# A nanobody against a Ferruginibacter response regulator

The target is a response regulator transcription factor from Ferruginibacter, or possibly one domain of it: MAKILIVEDTEDILEMLDFIIQRHGHQSSVACCRAELLANLSIITPDLILMDVMLKNEDGRKLCKEVKETNPNIKVILLSASFEKLKTYRENKADDFIEKPFDINTLLAKINKHLS

The starting nanobody, numbered sequentially rather than by an antibody scheme: QVQLQESGGGLVQPGGSLRLSCAASGSISDINITGWYRQTPGNQRELVATITDDGRIRYADSLKGRFTISRENAENTVYLQMNSLKPEDTAIYYCKYLDFDYYFIPNSYWGQGTQVTVSS

Predicted structure:
């Protein structure tokens, strides 16, 4: 079992991700913005973060770098509909990426890859 | 397409109870989340409770203990039992059904709402 933090500002997507992750036996926490991300990190240390690149007031790629600066062992997977924003994921210190739209099996395989 | 039929709202005295029902029909997915939301004039809809197809429940923190969500899978019906009602619980209560396809694209559907009024 792992602790997974979901950073996504679209409520339906957040609920879907939260549901699927819990359904597959992981613990999940949610954040809609930088403030909630930092609040979560002050209370828990997740094993993995699913980070949407396109957040209303923020860039998930920059948040990924910020998280990695103080928490280098936390795995981060970036999510975006724009492959152009994902192909440089290593420059943002992310461990992997998932392009939207994706299927549930792809999501779970990426998560499991980085949790072992 | 999913259609939602809400029922059970009405006028009740403080301290009373109501049971809301949300019956879903149409193309019901095996994997879904159904919930209750409420809205007062001039405000955004706020979460009350959700329940998944496999029975996982979430409540809004402020409402924990007074409201209970449950589901009857054979009837595709979700219930909200509201006890110890207070005037601040007065709102239109909406049922929301959320599923997603294989490609993880969300589909949400809303009921028309049922009025709950708690007055002294």
């Amino acid at each position: 079992m792992a602790k997974i933090l979901i950073v996504e500002d679209t409520e339906d997507i957040l609920e879907m991700l939260d549901f699927i992750i819990q359904r597959h036996g992981h613990q999940s926490s949610v954040a809609c913005c930088r403030a909630e991300l930092l609040a979560n990190l002050s209370i828990i240390t997740p094993d993995l973060i699913l980070m949407d690149v396109m957040l209303k007031n923020e860039d998930g790629r920059k948040l990924c770098k910020e998280v990695k600066e103080t928490n280098p062992n936390i795995k981060v997977i970036l999510l975006s509909a724009s492959f152009e924003k994902l192909k440089t994921y290593r420059e943002n210190k992310a461990d992997d990426f998932i392009e939207k739209p994706f299927d549930i099996n792809t999501l779970l395989a990426k998560i499991n890859k980085h949790l072992s | 397409q999913v259609q939602l039929q809400e029922s059970g709202g009405g006028l009740v005295q403080p301290g009373g109870s109501l049971r809301l029902s949300c019956a879903a029909s149409g193309s019901i997915s095996d994997i879904n989340i159904t919930g209750w939301y409420r809205q007062t004039p001039g405000n955004q809809r706020e979460l009350v409770a959700t329940i998944t197809d496999d029975g996982r429940i979430r409540y809004a923190d402020s409402l924990k203990g007074r409201f209970t969500i449950s589901r009857e899978n054979a009837e595709n019906t979700v219930y909200l039992q509201m006890n110890s009602l207070k005037p601040e619980d007065t709102a239109i209560y909406y049922c929301k059904y959320l599923d997603f396809d294989y490609y993880f694209i969300p589909n949400s559907y809303w009921g028309q709402g049922t009025q709950v009024t708690v007055s002294s």

All structures and outcomes here are computed predictions, and none has been tested by experiment.

## CDR3 and the hydrophobic patch

The first mutant, Arg58His + Phe104Tyr, is expected to be a far weaker binder than the starting nanobody, which remains the working design. Originally, binder Arg58 in CDR2 forms a salt bridge with target Asp18, while binder Phe104 in CDR3 nestles among target Met16, Leu17, Ile20, Phe102, Ile104 and Leu107. The mutant cannot be placed reliably on the target. The lost charge, a hydroxyl pushed into oily surroundings, or both may be responsible.

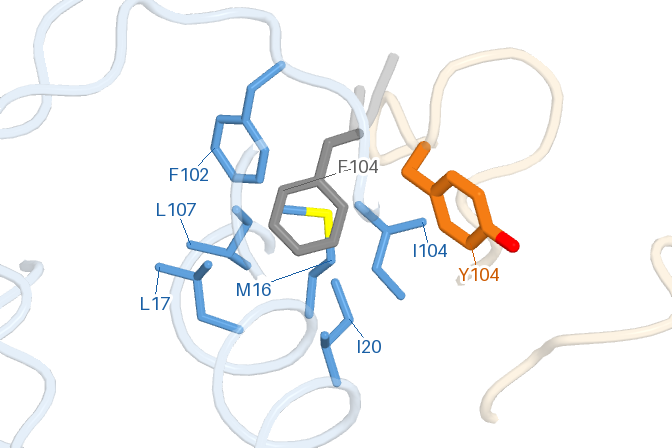
Phe104Tyr, with the old side chain gray, the new one orange, and target Met16, Leu17, Ile20, Phe102, Ile104 and Leu107 blue. Each close-up shows one of several predicted models, with close polar atoms joined by dashes; the discussion ignores those that don't recur across predictions.

Ile31Leu + Phe104Ala is favored by the calculation and becomes the working design. Leu31 in CDR1 rests against target Phe19, as isoleucine did. Binder Ala104 reaches only target Met16 and Phe102, but binder Tyr102 trades its contact with target Asp103 for a main-chain hydrogen bond to target Ile104. Removing the bulky ring may let the two backbones meet, although neither substitution is tested alone.

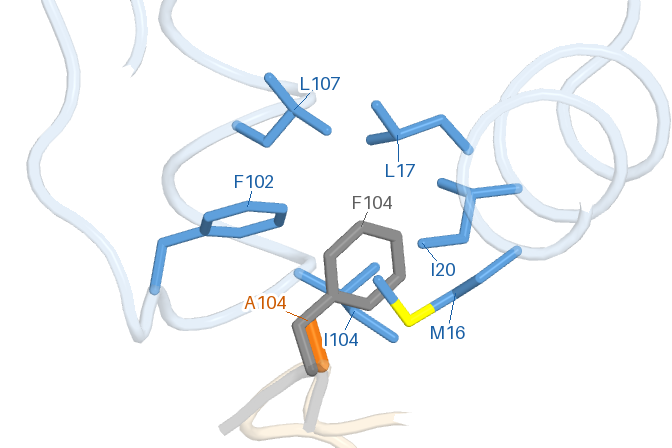
Phe104Ala among target Met16, Leu17, Ile20, Phe102, Ile104 and Leu107.

Phe100His + Pro106Thr is expected to make little difference and is not kept. In CDR3, Thr106 retains proline's contacts with target Asp12, Ile13 and Met16. His100 leaves target Phe19 and Ile20 but hydrogen-bonds to the backbone of target Phe102, and binder Leu31 packs more widely. These gains may offset losses that include the main-chain bond to target Ile104 and the salt bridge from binder Asp54 to target Arg23.

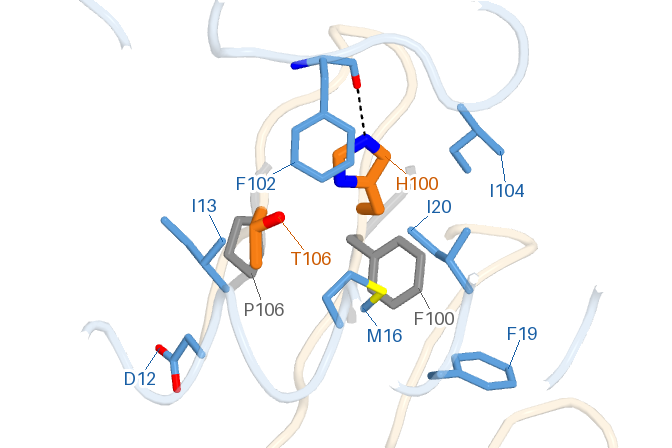
Phe100His + Pro106Thr with target Asp12, Ile13, Met16, Phe19, Ile20, Phe102 and Ile104.

The calculation strongly disfavors Arg58His + Phe100Leu, and the mutant is dropped. It removes the arginine paired with target Asp18 and the ring lying across target Met16, Phe19, Ile20 and Ile104. No dependable complex emerges. Arg58His is common to both severe losses, which makes it a suspect, but each time an aromatic contact residue changes too.

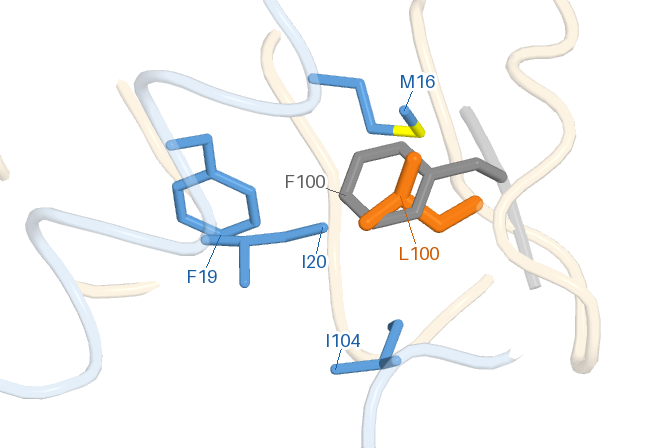
Phe100Leu beside target Met16, Phe19, Ile20 and Ile104.

## CDR2 and the tip of CDR3

Asp53Glu + Tyr103Phe leaves the prediction about level and is set aside. In CDR2, Glu53 gives up aspartate's salt bridge with target Arg23 and merely grazes target Phe19. Either ring at binder position 103 only skims the target loop around Pro101 and Phe102. The salt bridge from position 53 appears dispensable.

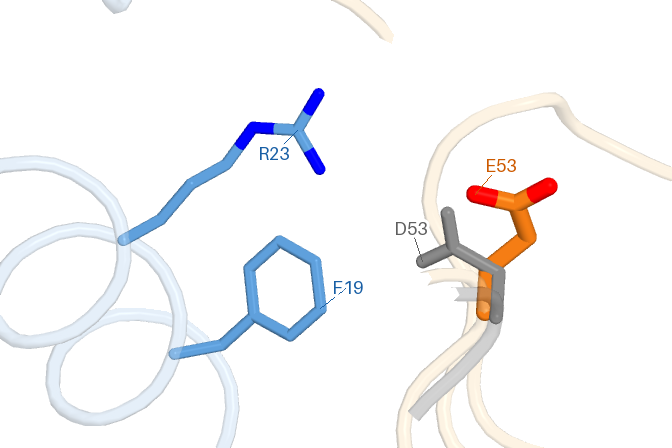
Asp53Glu near target Phe19 and Arg23.

Asp53Val is expected to be a stronger binder and is carried forward. Valine also forfeits the bridge to target Arg23, but it settles against target Phe19. Since glutamate brought no evident gain, the benefit probably comes from placing a compact hydrocarbon on that ring. It comes even though binder Lys96 loses its pairing with target Glu15.

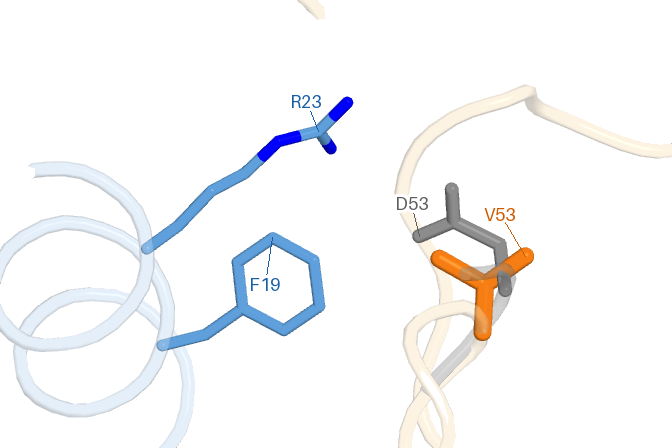
Asp53Val near target Phe19 and Arg23.

For Thr52Asn + Ile105Arg the calculation is indifferent, so the working design stands. Asn52 meets target Phe19 as threonine did. Binder Ile105 leans on target Pro101, whereas arginine only brushes that residue and target Met16. Binder Ala104 gains a main-chain bond to target Phe102, with no net advantage.

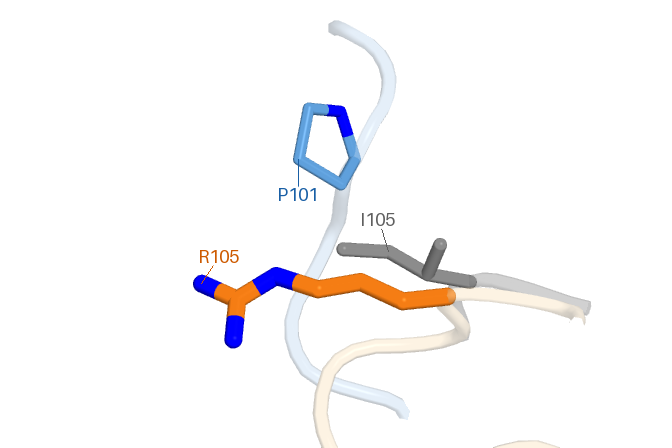
Ile105Arg next to target Pro101.

Thr52Val + Tyr103Asn is expected to hurt and is rejected. Val52 still lies against target Phe19, and Asn103 stays in the same faint contact as tyrosine with target Pro101, Phe102 and Asp103. The contacts do not explain the loss or show which substitution causes it.

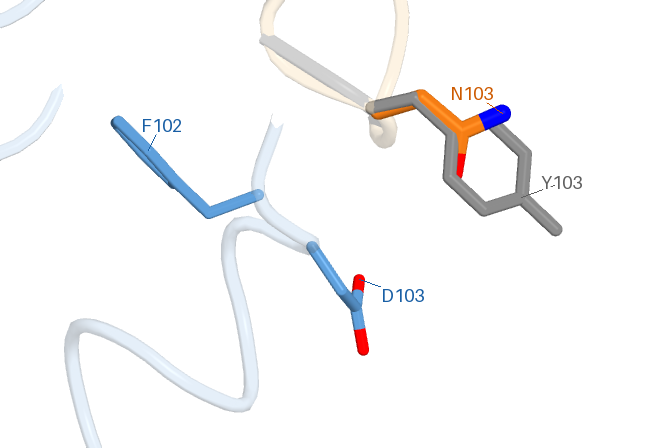
Tyr103Asn beside target Phe102 and Asp103.

Arg56Asn + Tyr102Val is expected to help, and both substitutions join the working design. Asn56 keeps the contact with target Gln22, and Val102 keeps the main-chain bond to target Ile104, which evidently needs no aromatic side chain. The visible gains lie elsewhere: binder Arg58 hydrogen-bonds to the side chain and backbone of target Ser28, and binder Lys96 recovers target Glu15. Smaller side chains may allow closer seating, but their separate effects are unknown.

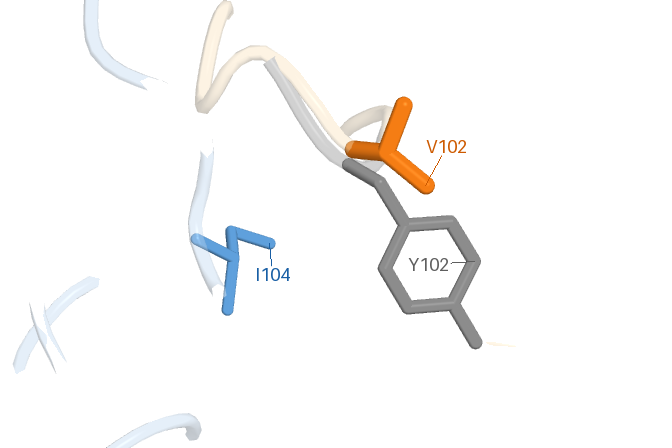
Tyr102Val next to target Ile104.

## The acidic side of the target helix

Ile33Leu + Arg58Pro is expected to be a weaker binder and is discarded. Leu33 in CDR1 preserves the packing against target Glu15 and Phe19. Pro58, however, makes no lasting contact, so the salt bridge to target Asp18 and the hydrogen bonds to target Ser28 disappear. Binder Asn56 also leaves target Gln22. Losing arginine's reach and charge is the likelier cause, though it is not isolated.

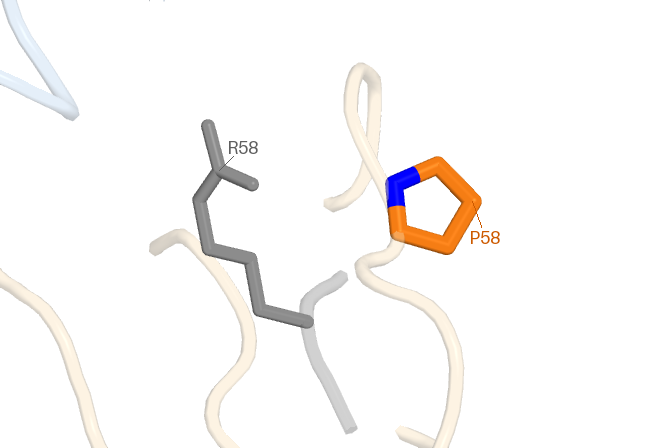
Arg58Pro, with the old binder overlaid on the new pose and no target residue near enough to draw.

Lys96Arg is disfavored by the calculation, so lysine stays. From the base of CDR3, Lys96 pairs with target Glu11, Asp12 and Glu15. Arginine keeps the charge but misses target Glu11, and binder Arg58 loses its bond to the backbone of target Ser28. Lysine's small ammonium group probably fits this cluster of carboxylates better than a broad, flat guanidinium.

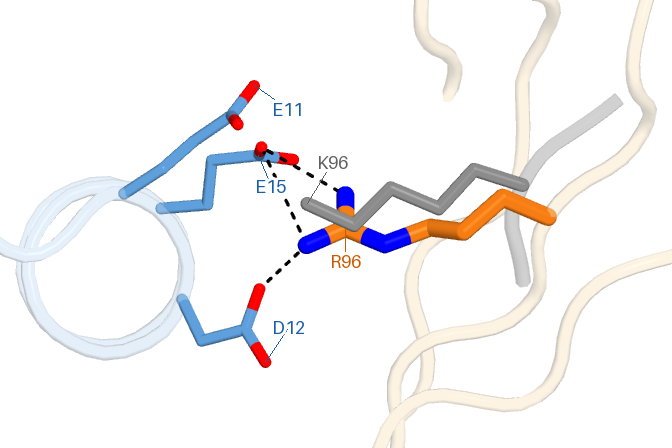
Lys96Arg among target Glu11, Asp12 and Glu15.

## Around CDR1 and target Phe19

On its own, Thr52Asn is expected to be neutral and is not adopted. Both side chains sit against target Phe19, which binder Asp54 now touches as well. Position 52 seems to accept either small polar residue.

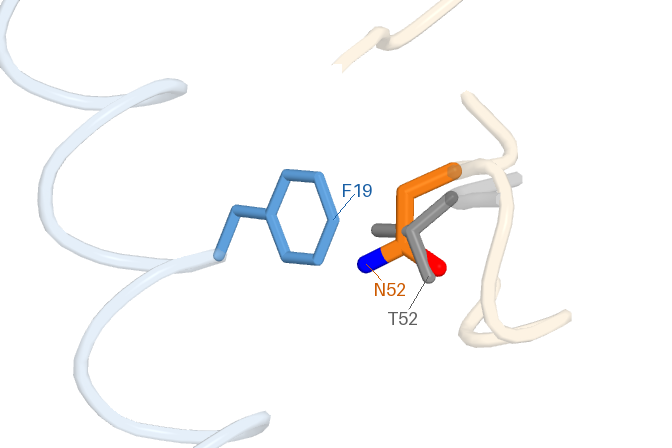
Thr52Asn beside target Phe19.

The calculation favors Thr34Met + Ile105Arg, which becomes the working design. Neither threonine nor methionine at binder position 34 holds a contact with the target, and Arg105 only grazes target Met16 and Pro101, where isoleucine was by now marginal too. New packing appears between binder Leu31 and target Arg23, binder Asp54 and target Phe19, and binder Arg58 and target Val30. Since Ile105Arg brought no gain in its earlier pairing, methionine may be adjusting the loops from within, but this is an inference.

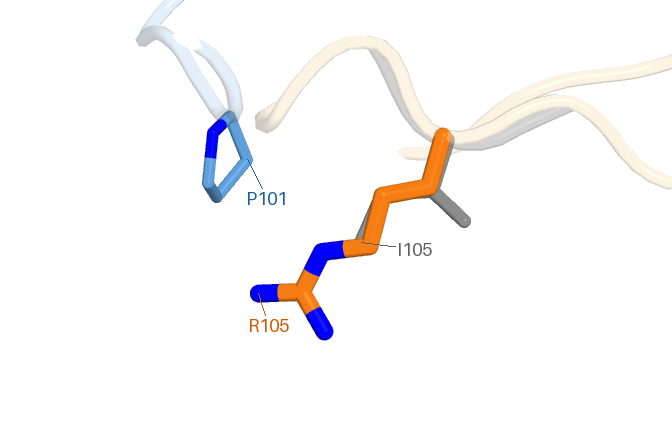
Ile105Arg next to target Pro101.

No appreciable change is predicted for Ser29Ala + Thr52Asn, which is left behind. Binder position 29 has no stable target contact with either side chain, and Asn52 stays on target Phe19. Binder Arg58 switches its salt bridge from target Asp18 to Glu15, while binder Tyr37 and Lys96 release that glutamate. The polar network can apparently rearrange at little cost.

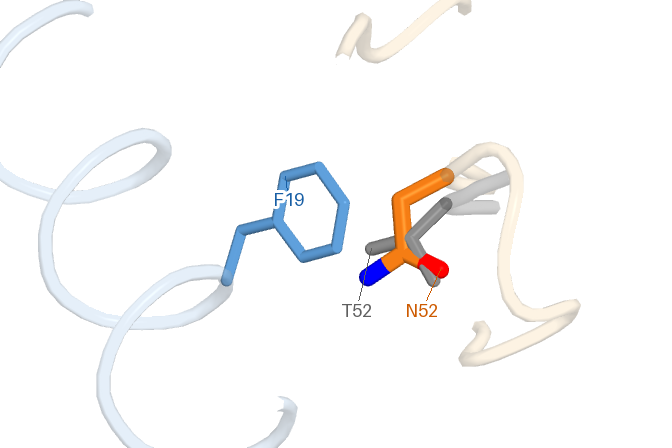
Thr52Asn beside target Phe19.

Ile33Val + Thr52Asn is expected neither to help nor to hurt, and is not retained. Both positions still touch target Phe19, but the shorter Val33 no longer reaches target Glu15. Binder Leu98 shifts from target Glu15 to Met16, and binder Arg58 gains a salt bridge with target Glu11, which may compensate.

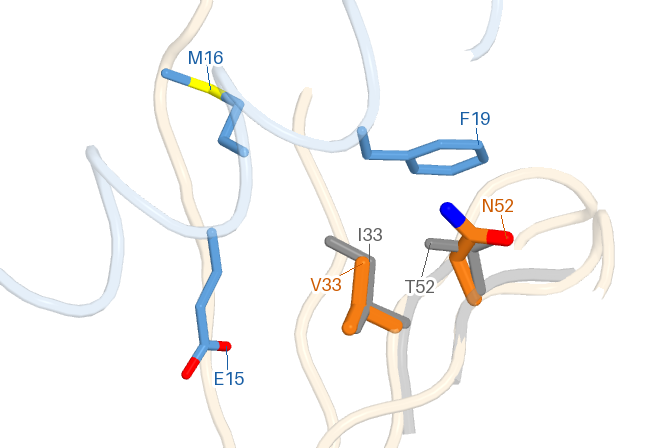
Ile33Val + Thr52Asn with target Glu15, Met16 and Phe19.

## Along CDR3 and out to the rim

With Val102Ile, predicted binding is essentially unchanged, and valine remains. Both residues make the main-chain hydrogen bond to target Ile104. Because that bond uses backbone atoms, one extra side-chain carbon plausibly has little to add.

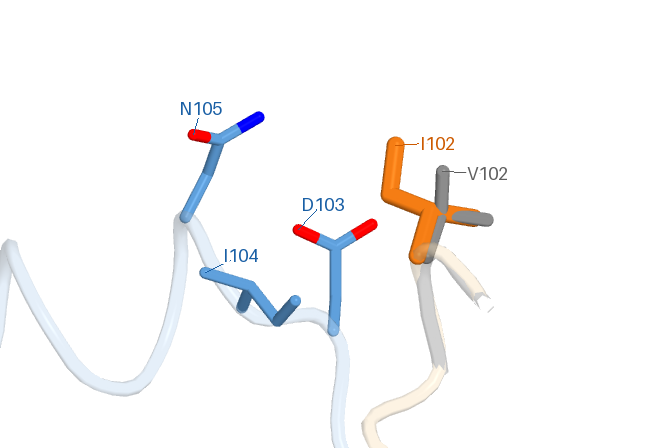
Val102Ile alongside target Asp103, Ile104 and Asn105.

Phe100Ile is expected to be a weaker binder and is not kept. Isoleucine touches target Met16 and Phe19 but falls short of target Ile20 and Ile104, which the ring also covers. Binder Val102 loses its main-chain bond to target Ile104 as well. Hydrophobicity alone seems insufficient here: the ring's breadth probably lets it span the patch and hold the neighboring backbone in place.

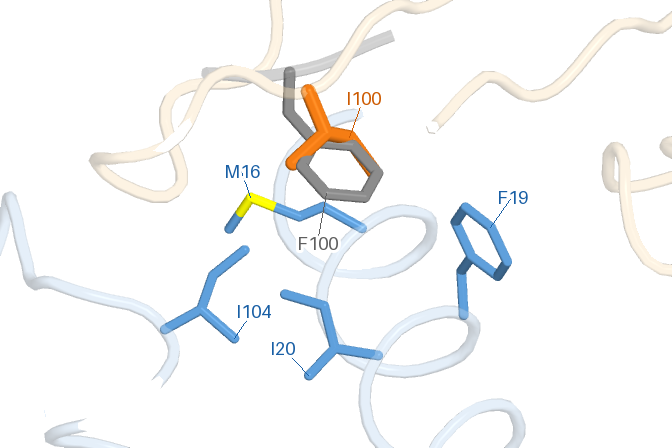
Phe100Ile among target Met16, Phe19, Ile20 and Ile104.

The calculation disfavors Lys96His, leaving the working design as it is. The salt bridges to target Glu11, Asp12 and Glu15 give way to a glancing contact with Asp12, and binder Tyr37 loses its hydrogen bond to target Glu15. Histidine is shorter than lysine and mostly uncharged at neutral pH, which likely makes it a poor partner for these acids.

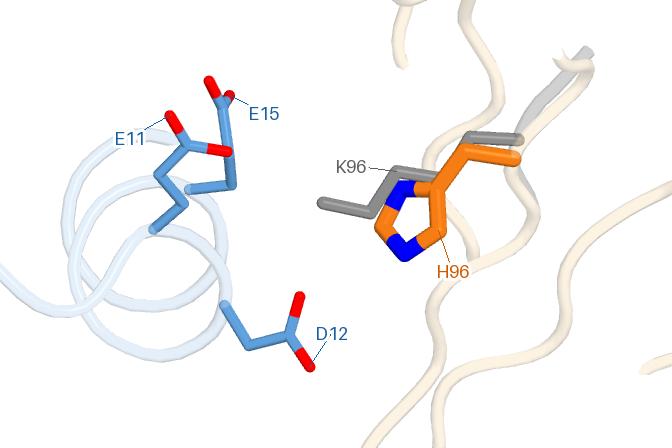
Lys96His among target Glu11, Asp12 and Glu15.

Leu31Lys + Arg105Val is expected to bind about as well as the working design and is not taken up. Lys31 still meets target Phe19, presumably through its hydrocarbon stem. It loses target Arg23, which instead hydrogen-bonds to the backbone of binder Asp30. Val105 skims target Met16 and Pro101 just as arginine did, suggesting that charge matters little there.

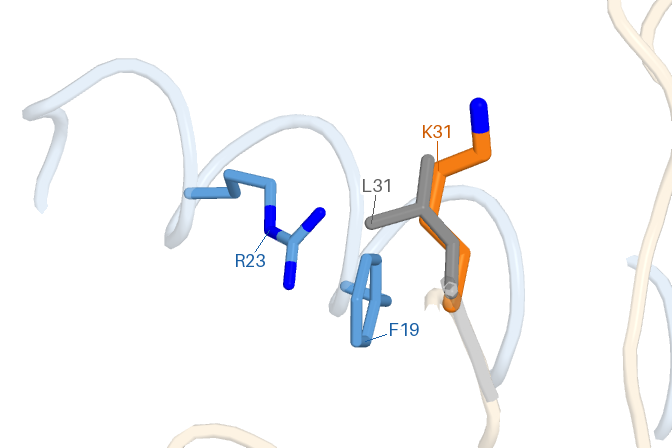
Leu31Lys near target Phe19 and Arg23.

## The interface as a whole

The best design carries Ile31Leu + Thr34Met + Asp53Val + Arg56Asn + Tyr102Val + Phe104Ala + Ile105Arg. It is expected to be a far stronger binder than the starting nanobody, and its interface is modelled with confidence.

Its sequence: QVQLQESGGGLVQPGGSLRLSCAASGSISDLNIMGWYRQTPGNQRELVATITVDGNIRYADSLKGRFTISRENAENTVYLQMNSLKPEDTAIYYCKYLDFDVYARPNSYWGQGTQVTVSS

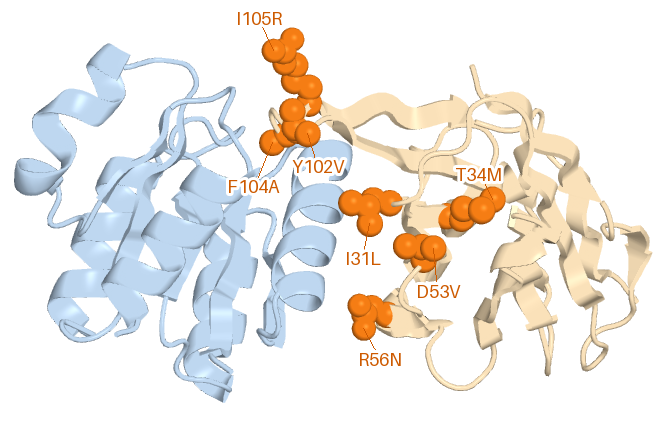
The final complex, with the target pale blue, the binder pale orange and the side chains that differ from the start as orange spheres.

The predictions favor a binder that covers the target's hydrophobic patch with a broad ring and smaller supporting groups. Binder Phe100 spans target Met16, Phe19, Ile20 and Ile104, while binder Leu31, Ile33, Thr52 and Val53 gather around target Phe19. At position 53, a compact nonpolar side chain is preferred to an acid, and binder Asp54 remains to pair with target Arg23. The favored CDR3 has alanine at 104, and binder residues 102 and 103 bond through their main chain to target Ile104 and Phe102, respectively.

On the acidic side, the predictions favor lysine at binder position 96 for target Glu11, Asp12 and Glu15, supported by hydrogen bonds from binder Tyr37 and Ser108. They also favor keeping binder Arg58 for target Asp18 and Ser28: every mutant lacking it fares worse, although each carries a second substitution.

Binder positions 29, 31, 102 and 105 appear tolerant of the alternatives tried, and position 52 accepts asparagine. The calculation argues against arginine or histidine at 96, isoleucine at 100, and the combination Thr52Val + Tyr103Asn. Tyrosine at 104 and leucine at 100 also call for caution, though their effects cannot be separated from that of Arg58His.